# Mutating a nanobody against a DUF1993 protein

The target is a DUF1993 domain-containing protein from Pleosporales.

Target sequence: MSDPMTYSFYGTTIPALKKVTQSAISILTSAKTELSTAANGTLPTELEVLDSHFGTMLPFRMQPIFMAKFASLALDDTKLTGSVAFPPMIPSFTSFDEVIDFCKKVGAALDAIDEKAFNASAEKSCSIFLDGPNKTLNLTGLADYFHSFVMPNSYFHVSAMYMLLRSKGFSLGKTVYIGSWMSPQLVQDFAPLRG

Starting nanobody, numbered sequentially along the chain: EVQLVESGGGVVQPGGSLRLSCAASGFTDSDYIMYWYRQAAGIERELIAAIASTGNTGYVDSVKGRFTISRDNSENTMYLQMNSLRAEDTGLYYCARGVYYEDGLEFYYFTIWGQGTLVTVSS

In silico complex, binder last:
Amino acid sequence: MSDPMTYSFYGTTIPALKKVTQSAISILTSAKTELSTAANGTLPTELEVLDSHFGTMLPFRMQPIFMAKFASLALDDTKLTGSVAFPPMIPSFTSFDEVIDFCKKVGAALDAIDEKAFNASAEKSCSIFLDGPNKTLNLTGLADYFHSFVMPNSYFHVSAMYMLLRSKGFSLGKTVYIGSWMSPQLVQDFAPLRG
Amino acid sequence: EVQLVESGGGVVQPGGSLRLSCAASGFTDSDYIMYWYRQAAGIERELIAAIASTGNTGYVDSVKGRFTISRDNSENTMYLQMNSLRAEDTGLYYCARGVYYEDGLEFYYFTIWGQGTLVTVSS
Repeated sequence: MSDPMTYSFYGTTIPALKKVTQSAISILTSAKTELSTAANGTLPTELEVLDSHFGTMLPFRMQPIFMAKFASLALDDTKLTGSVAFPPMIPSFTSFDEVIDFCKKVGAALDAIDEKAFNASAEKSCSIFLDGPNKTLNLTGLADYFHSFVMPNSYFHVSAMYMLLRSKGFSLGKTVYIGSWMSPQLVQDFAPLRG
Repeated sequence: EVQLVESGGGVVQPGGSLRLSCAASGFTDSDYIMYWYRQAAGIERELIAAIASTGNTGYVDSVKGRFTISRDNSENTMYLQMNSLRAEDTGLYYCARGVYYEDGLEFYYFTIWGQGTLVTVSS
């Protein structure tokens, strides 16, 4: 097998963002299974999880929004969104299935992005409007924005989802988080750890 | 400046009904979830129902089929219709809503609570 990673603006960003959405789906799917088999009162309900937060950090229900929002704003401004639109960035989730559906739609929108057009846009500037602070950010370089903010920010928010669930007593296991990230080639390369 | 005020609590017999109201004021954002919590004596507050600004609702199992959460968009008011009340439904009922403050890239989130309205289910 060959190295599955293409060293390009697209190859180092969009596939990883798709894997973030798959990791979120896997985390929530595993949490749903744990809820369906748990003794009553040993785990919090889906509503309680969605409202949970560390200190003054954003609640769980807002994490998937901020996981996806900043990529979608830049892709829309630069007209790189493909034939599939991003879902509305509205944190009004009342069930895990609603979050899973949102993540699937984000993944589909990312999957529709044209690799050639995205790569050609690496050095473009873009503008994003942030409705919360009511401010426009004028970004000098799309590739800098993706690598220096969008990627680490997305990893932060999916990790917050994992950690909030673990803090509430869900077992999950780190393989639930990491399994969707690992390419088939990397899984094969890790074979010595399987014994 | 933001405020939540509950009303509608009272004493009711098992099998009876009550309707709670929560009036919200001072909030300026359009995307939110409002919650009902309840607290029985000696127990932590428990979340029982939620309604999103989009109209989506959620319930915990202990109240599904008996309680209905709703909202009146024109009055900025949330309701909890409680039917088939049981003794274990007795407690203080609070409405709650999150607010957040943005400072650059930092977000600070906290919950605004009403004062509570007492529901007593007794024979």

All structures and changes in binding described here are computational predictions, not measurements.

## Ala52→Gly + Asn56→Asp

Does Ala52→Gly + Asn56→Asp, in CDR2, make a better, worse or equivalent binder? The prediction is a far worse one.

In the starting design, binder Ala52 rests against target Ser92, and binder Asn56 hydrogen-bonds to target Glu98. The variant cannot be placed reliably on the target. Aspartate may repel Glu98, while glycine removes a methyl group and may loosen the loop; either could be responsible.

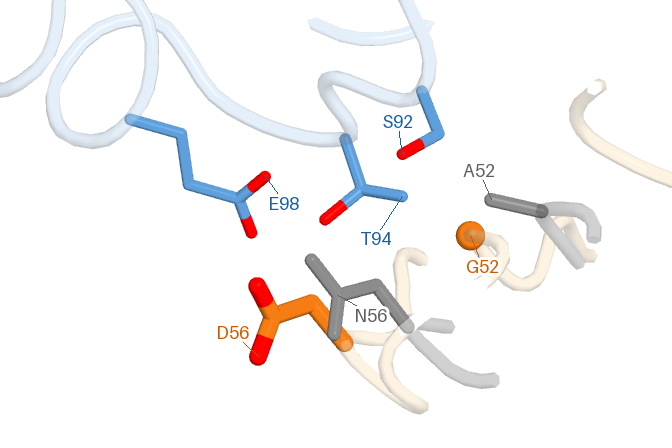
Ala52→Gly + Asn56→Asp near target Ser92, Thr94 and Glu98, with old side chains gray, new ones orange and target residues blue. Throughout, dashed lines are the polar contacts of just the one model drawn; the text follows the consensus of the predictions, so the two can differ.

## Ala50→Ile + Tyr109→Gly

Is it true that Ala50→Ile + Tyr109→Gly weakens predicted binding relative to the starting design? Yes, the variant is expected to bind less tightly.

In CDR2, Ala50 only grazes target Leu47, whereas isoleucine reaches target Thr94. In CDR3, Tyr109 lies against target His53 and Pro59 and hydrogen-bonds to Arg61 and the Thr56 backbone; glycine keeps none of this. The nanobody shifts, gaining other CDR3 contacts but losing the bond from its Tyr35 to target Asp51. The missing ring is a plausible cause, though it is not tested alone.

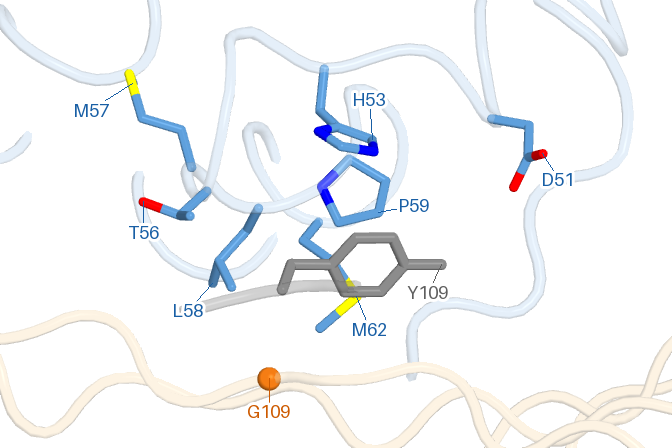
Tyr109→Gly beside target His53, Thr56 and Pro59.

## Leu105→Asn

How does Leu105→Asn affect the binder? It probably falls far short of the starting design.

Leu105, in CDR3, sits against Phe149 on a target helix, and the variant has no dependable binding position. A polar amide is presumably a poor substitute for leucine beside a nonpolar ring.

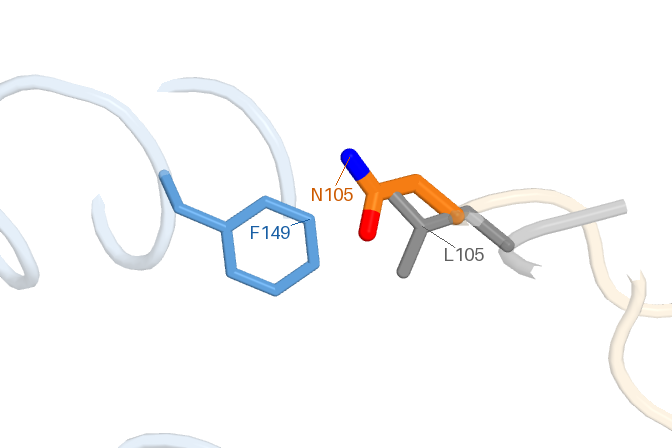
Leu105→Asn beside target Phe149.

## Ala52→Thr + Tyr109→Ile

How does the Ala52→Thr + Tyr109→Ile variant bind compared with the starting design? It is predicted to bind much more weakly.

Binder Ala52 normally meets target Ser92, and binder Tyr109 covers target His53 and Pro59. No convincing complex emerges after the change. Both replacements branch close to the backbone, which may fit poorly, and isoleucine has no hydroxyl to offer target Arg61.

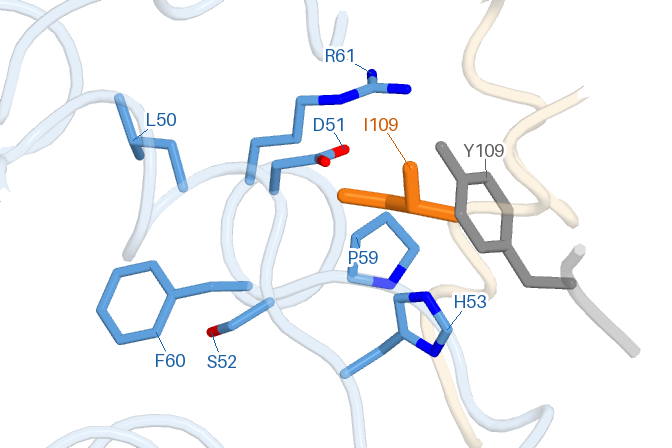
Tyr109→Ile near target His53, Pro59 and Arg61, with the variant overlaid on the earlier design's pose.

## Gly58→Glu

Is the binder better, worse or unchanged with Gly58→Glu? It is computed to be far worse than the starting design.

Gly58, in CDR2, lies just within reach of target Leu47 and Thr94. With glutamate, the nanobody's placement becomes uncertain, perhaps because there is little room for a side chain.

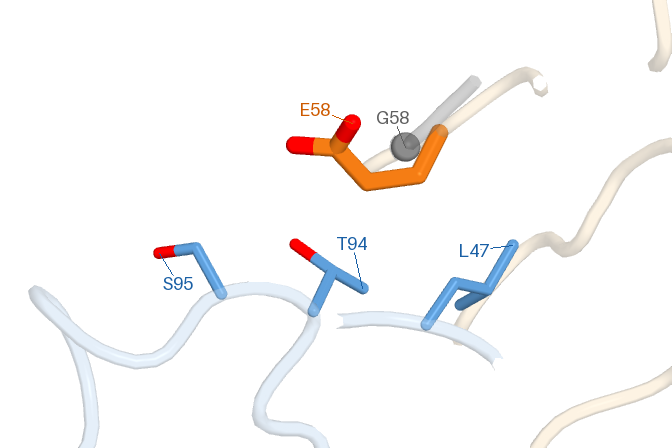
Gly58→Glu near target Leu47, Thr94 and Ser95.

## Tyr108→Arg

Does Tyr108→Arg loosen predicted binding relative to the starting design? No, it is modelled to bind more tightly and becomes the best design so far.

Tyr108, in CDR3, leans on target Thr56, which arginine only brushes. The gains appear in CDR1: although binder Ile33 leaves target Ser92, binder Tyr32 now meets target Ile90 and Pro91 and bonds through its backbone to Ser92. Arginine may help indirectly by letting the nanobody settle differently.

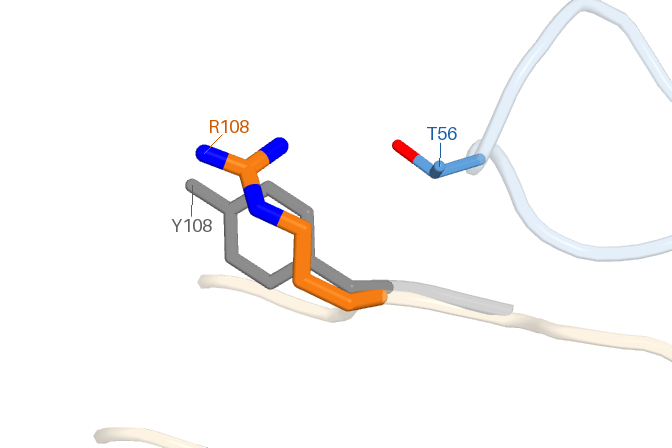
Tyr108→Arg beside target Thr56.

## Ser53→Thr

What does Ser53→Thr do to the binder? It probably about matches the best design so far, and it is not kept.

Ser53, in CDR2, hydrogen-bonds to target Ser92, while threonine makes only glancing contact. That bond apparently contributes little.

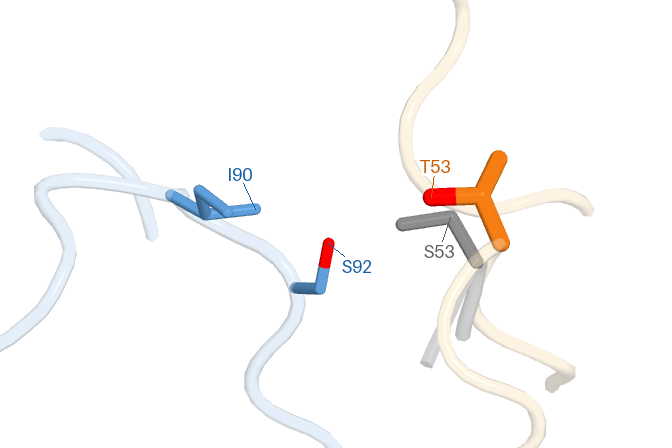
Ser53→Thr near target Ile90 and Ser92.

## Gly58→Phe

How does binding with Gly58→Phe compare with the best design so far? It is predicted to be far weaker.

Glycine's light contact with target Leu47 and Thr94 gives way to an unreliable complex. Since charged and aromatic replacements both fare badly, the likeliest problem is size, or a backbone shape that needs glycine.

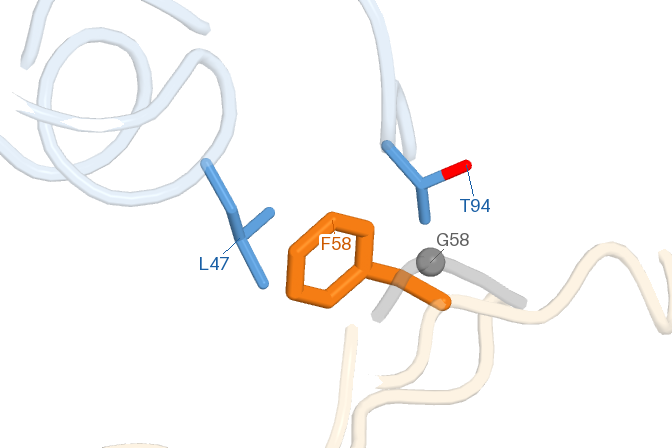
Gly58→Phe near target Leu47 and Thr94.

## Tyr32→Val + Ala52→Val

Is Tyr32→Val + Ala52→Val better than, worse than or equivalent to the best design so far? It is predicted to be far worse.

Binder Tyr32 spans the target loop from Ile90 to Ser92, but valine finds no lasting contact. Binder Val52 still touches Ser92, as alanine does, yet binder Ser53, Asn56 and Tyr109 lose hydrogen bonds to target Ser92, Glu98 and Arg61, respectively. The lost ring, crowding at position 52, or both may be to blame.

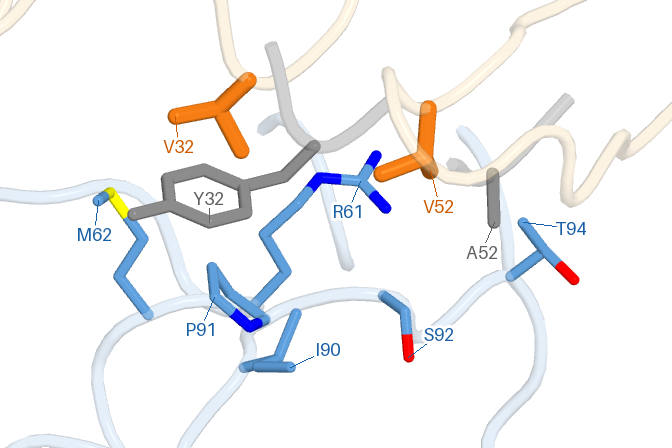
Tyr32→Val + Ala52→Val near target Ile90, Pro91 and Ser92.

## Ile33→Phe + Phe107→Gln

Is it true that Ile33→Phe + Phe107→Gln weakens predicted binding? No, the variant is expected to bind more tightly than the best design so far, and both mutations are carried forward alongside Arg108.

In CDR1, Ile33 contacts target Arg61, and the broader phenylalanine also reaches Ser92 and Thr94. In CDR3, Gln107 preserves the old contacts with target Leu58 and Phe66, which binder Tyr100 now touches too. Binder Asn56 gains a hydrogen bond to the backbone of target Ser92, while binder Tyr32 and Ser53 lose their bonds to that residue. Wider coverage by Phe33 could explain the gain, but neither mutation can be credited alone.

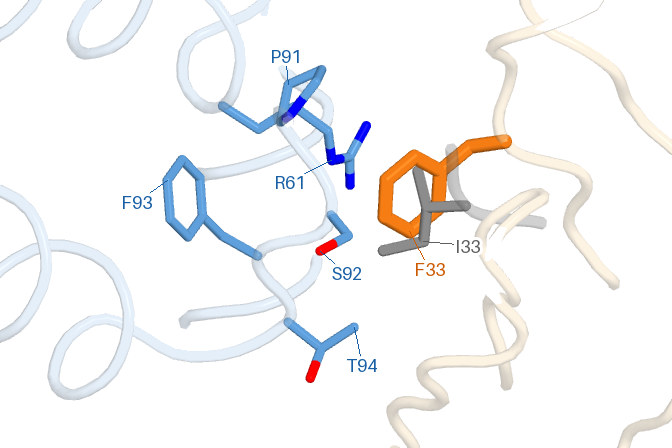
Ile33→Phe near target Arg61, Ser92 and Thr94.

## Leu105→Val

How does the binder fare with Leu105→Val? It probably underperforms the best design so far.

Leucine reaches target Phe149, whereas the shorter valine has no stable contact. Together with the asparagine result, this suggests that being nonpolar is not enough, and that leucine's length or shape matters.

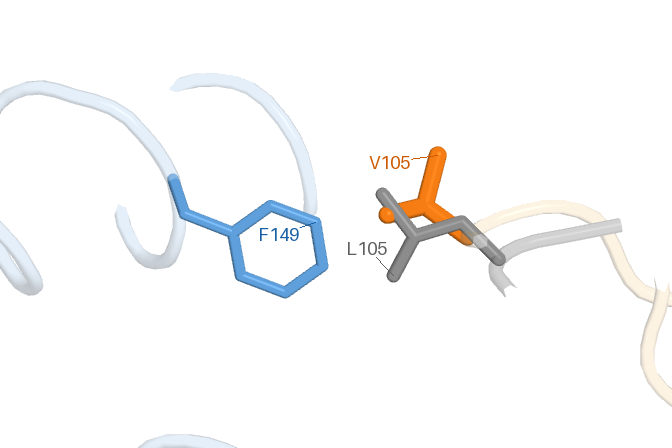
Leu105→Val beside target Phe149.

## Glu106→Gln

How tightly does the Glu106→Gln variant bind? It is predicted to bind more tightly than the best design so far, and it takes that place.

Neither residue at this CDR3 position makes sustained contact with the target, but the neighbors rearrange. Binder Tyr101 and Asp103 meet target Pro133, and binder Glu102 moves from Pro133 to target Leu58. Binder Leu105 and Gln107 release target Phe149 and Phe66, respectively. Removing a charge from this acidic loop may favor a better-fitting shape, one that can spare the Phe149 contact.

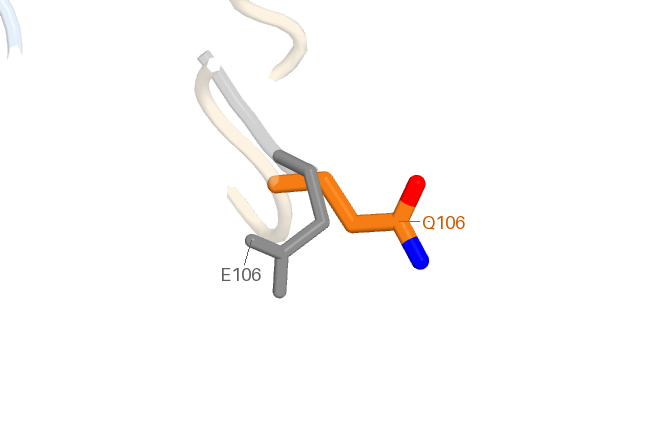
Glu106→Gln, with no target residue near enough to draw.

## Tyr32→Asp + Tyr109→Trp

Does Tyr32→Asp + Tyr109→Trp loosen predicted binding relative to the best design so far? Yes, it is modelled to bind much less tightly.

Binder Asp32 gives up tyrosine's packing against target Ile90 and Pro91 and merely skims Ser92. Binder Trp109 retains the contacts with target His53, Thr56, Leu58 and Pro59 and adds Met62, although binder Tyr101 and Glu102 lose their previous partners. A charge facing a nonpolar patch may be the trouble, but tryptophan's bulk could also disturb CDR3.

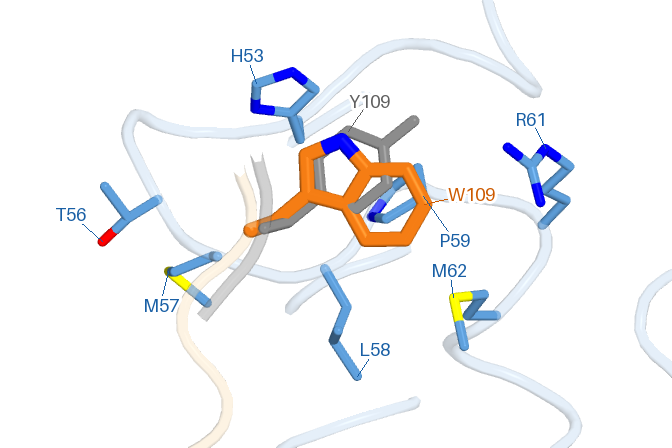
Tyr109→Trp among target His53, Thr56, Leu58, Pro59 and Met62.

## Gln107→Tyr

What effect does Gln107→Tyr have? The variant probably does worse than the best design so far.

Binder Gln107 fits against target Met57 and Leu58 and hydrogen-bonds to the Leu58 backbone. Tyrosine touches target Leu58 and Phe66 but lacks that bond. Binder Leu105 regains target Phe149, while binder Tyr101 leaves target Pro133 and binder Glu102 leaves Leu58 and Phe66. The amide may help pin the loop in place.

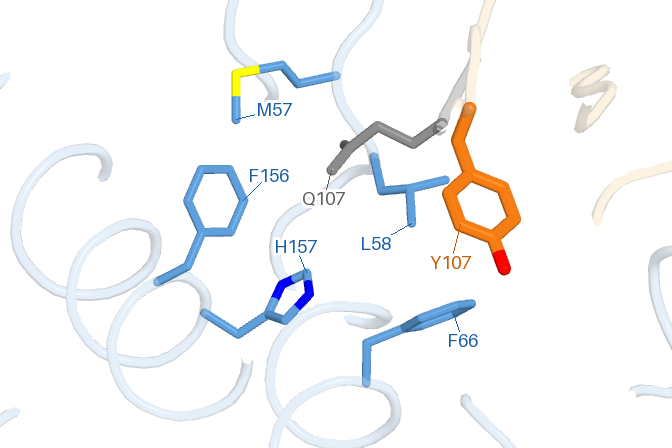
Gln107→Tyr near target Met57, Leu58 and Phe66.

## Arg108→Gly

Does Arg108→Gly give a better, worse or equivalent binder? The prediction is far worse than the best design so far, so arginine stays.

Both residues scarcely reach target Thr56 and Leu58, so their own contacts do not explain the drop. Binder Tyr101 again loses target Pro133, and binder Glu102 loses target Leu58 and Phe66, suggesting that glycine makes CDR3 too flexible to hold its arrangement.

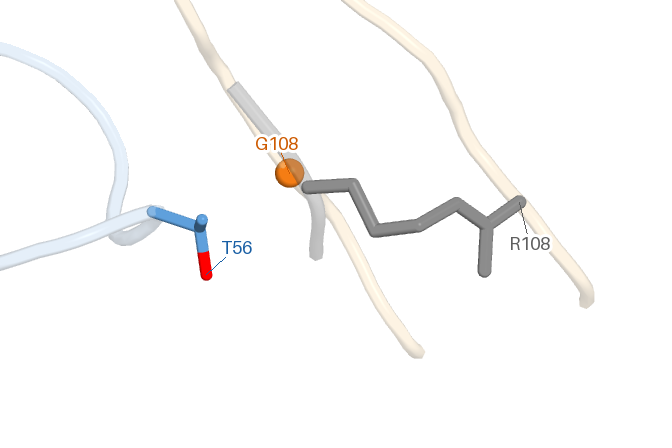
Arg108→Gly beside target Thr56.

## What this target wants from a binder

The best design overall carries Ile33→Phe + Glu106→Gln + Phe107→Gln + Tyr108→Arg. It is predicted to bind far better than the start, with a confidently modelled interface.

Final sequence: EVQLVESGGGVVQPGGSLRLSCAASGFTDSDYFMYWYRQAAGIERELIAAIASTGNTGYVDSVKGRFTISRDNSENTMYLQMNSLRAEDTGLYYCARGVYYEDGLQQRYFTIWGQGTLVTVSS

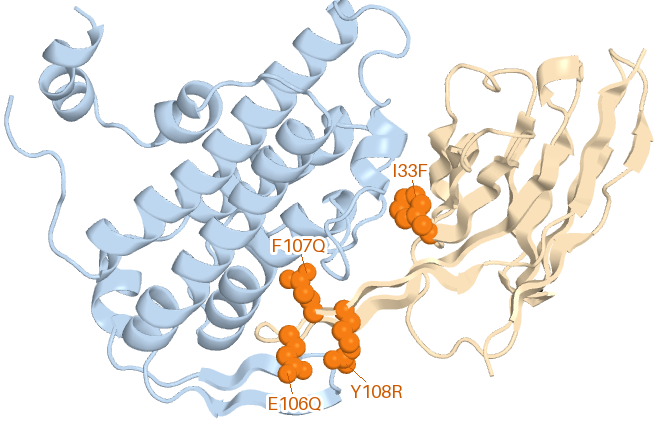
The whole final complex, with the target pale blue, the binder pale orange and side chains that differ from the start as orange spheres.

Along the target loop from Ile90 to Thr94, the predictions favor aromatic rings at binder positions 32 and 33 and a small alanine at 52, with binder Asn56 hydrogen-bonding to target Ser92, Thr94 and Glu98. These preferences all come from paired mutations. The binder's framework Tyr35 and Tyr37, never varied, supply hydrogen bonds to target Asp51.

Across the target surface from His53 to Phe66, the favored CDR3 offers tyrosines at 100 and 109 for packing and a glutamine at 107 to bond with the target backbone. Binder Glu102 joins them, while Tyr101 and Asp103 reach target Pro133. Neutral Gln106 and long, charged Arg108 are preferred despite little direct contact, probably because they shape the binder's loop.

The predictions disfavor large side chains at binder position 58, tyrosine at 107 and glycine at 108. Shorter replacements for Leu105 also fare poorly, at least in designs where it reaches target Phe149, as does every pair that replaces binder Tyr32, Ala52 or Tyr109.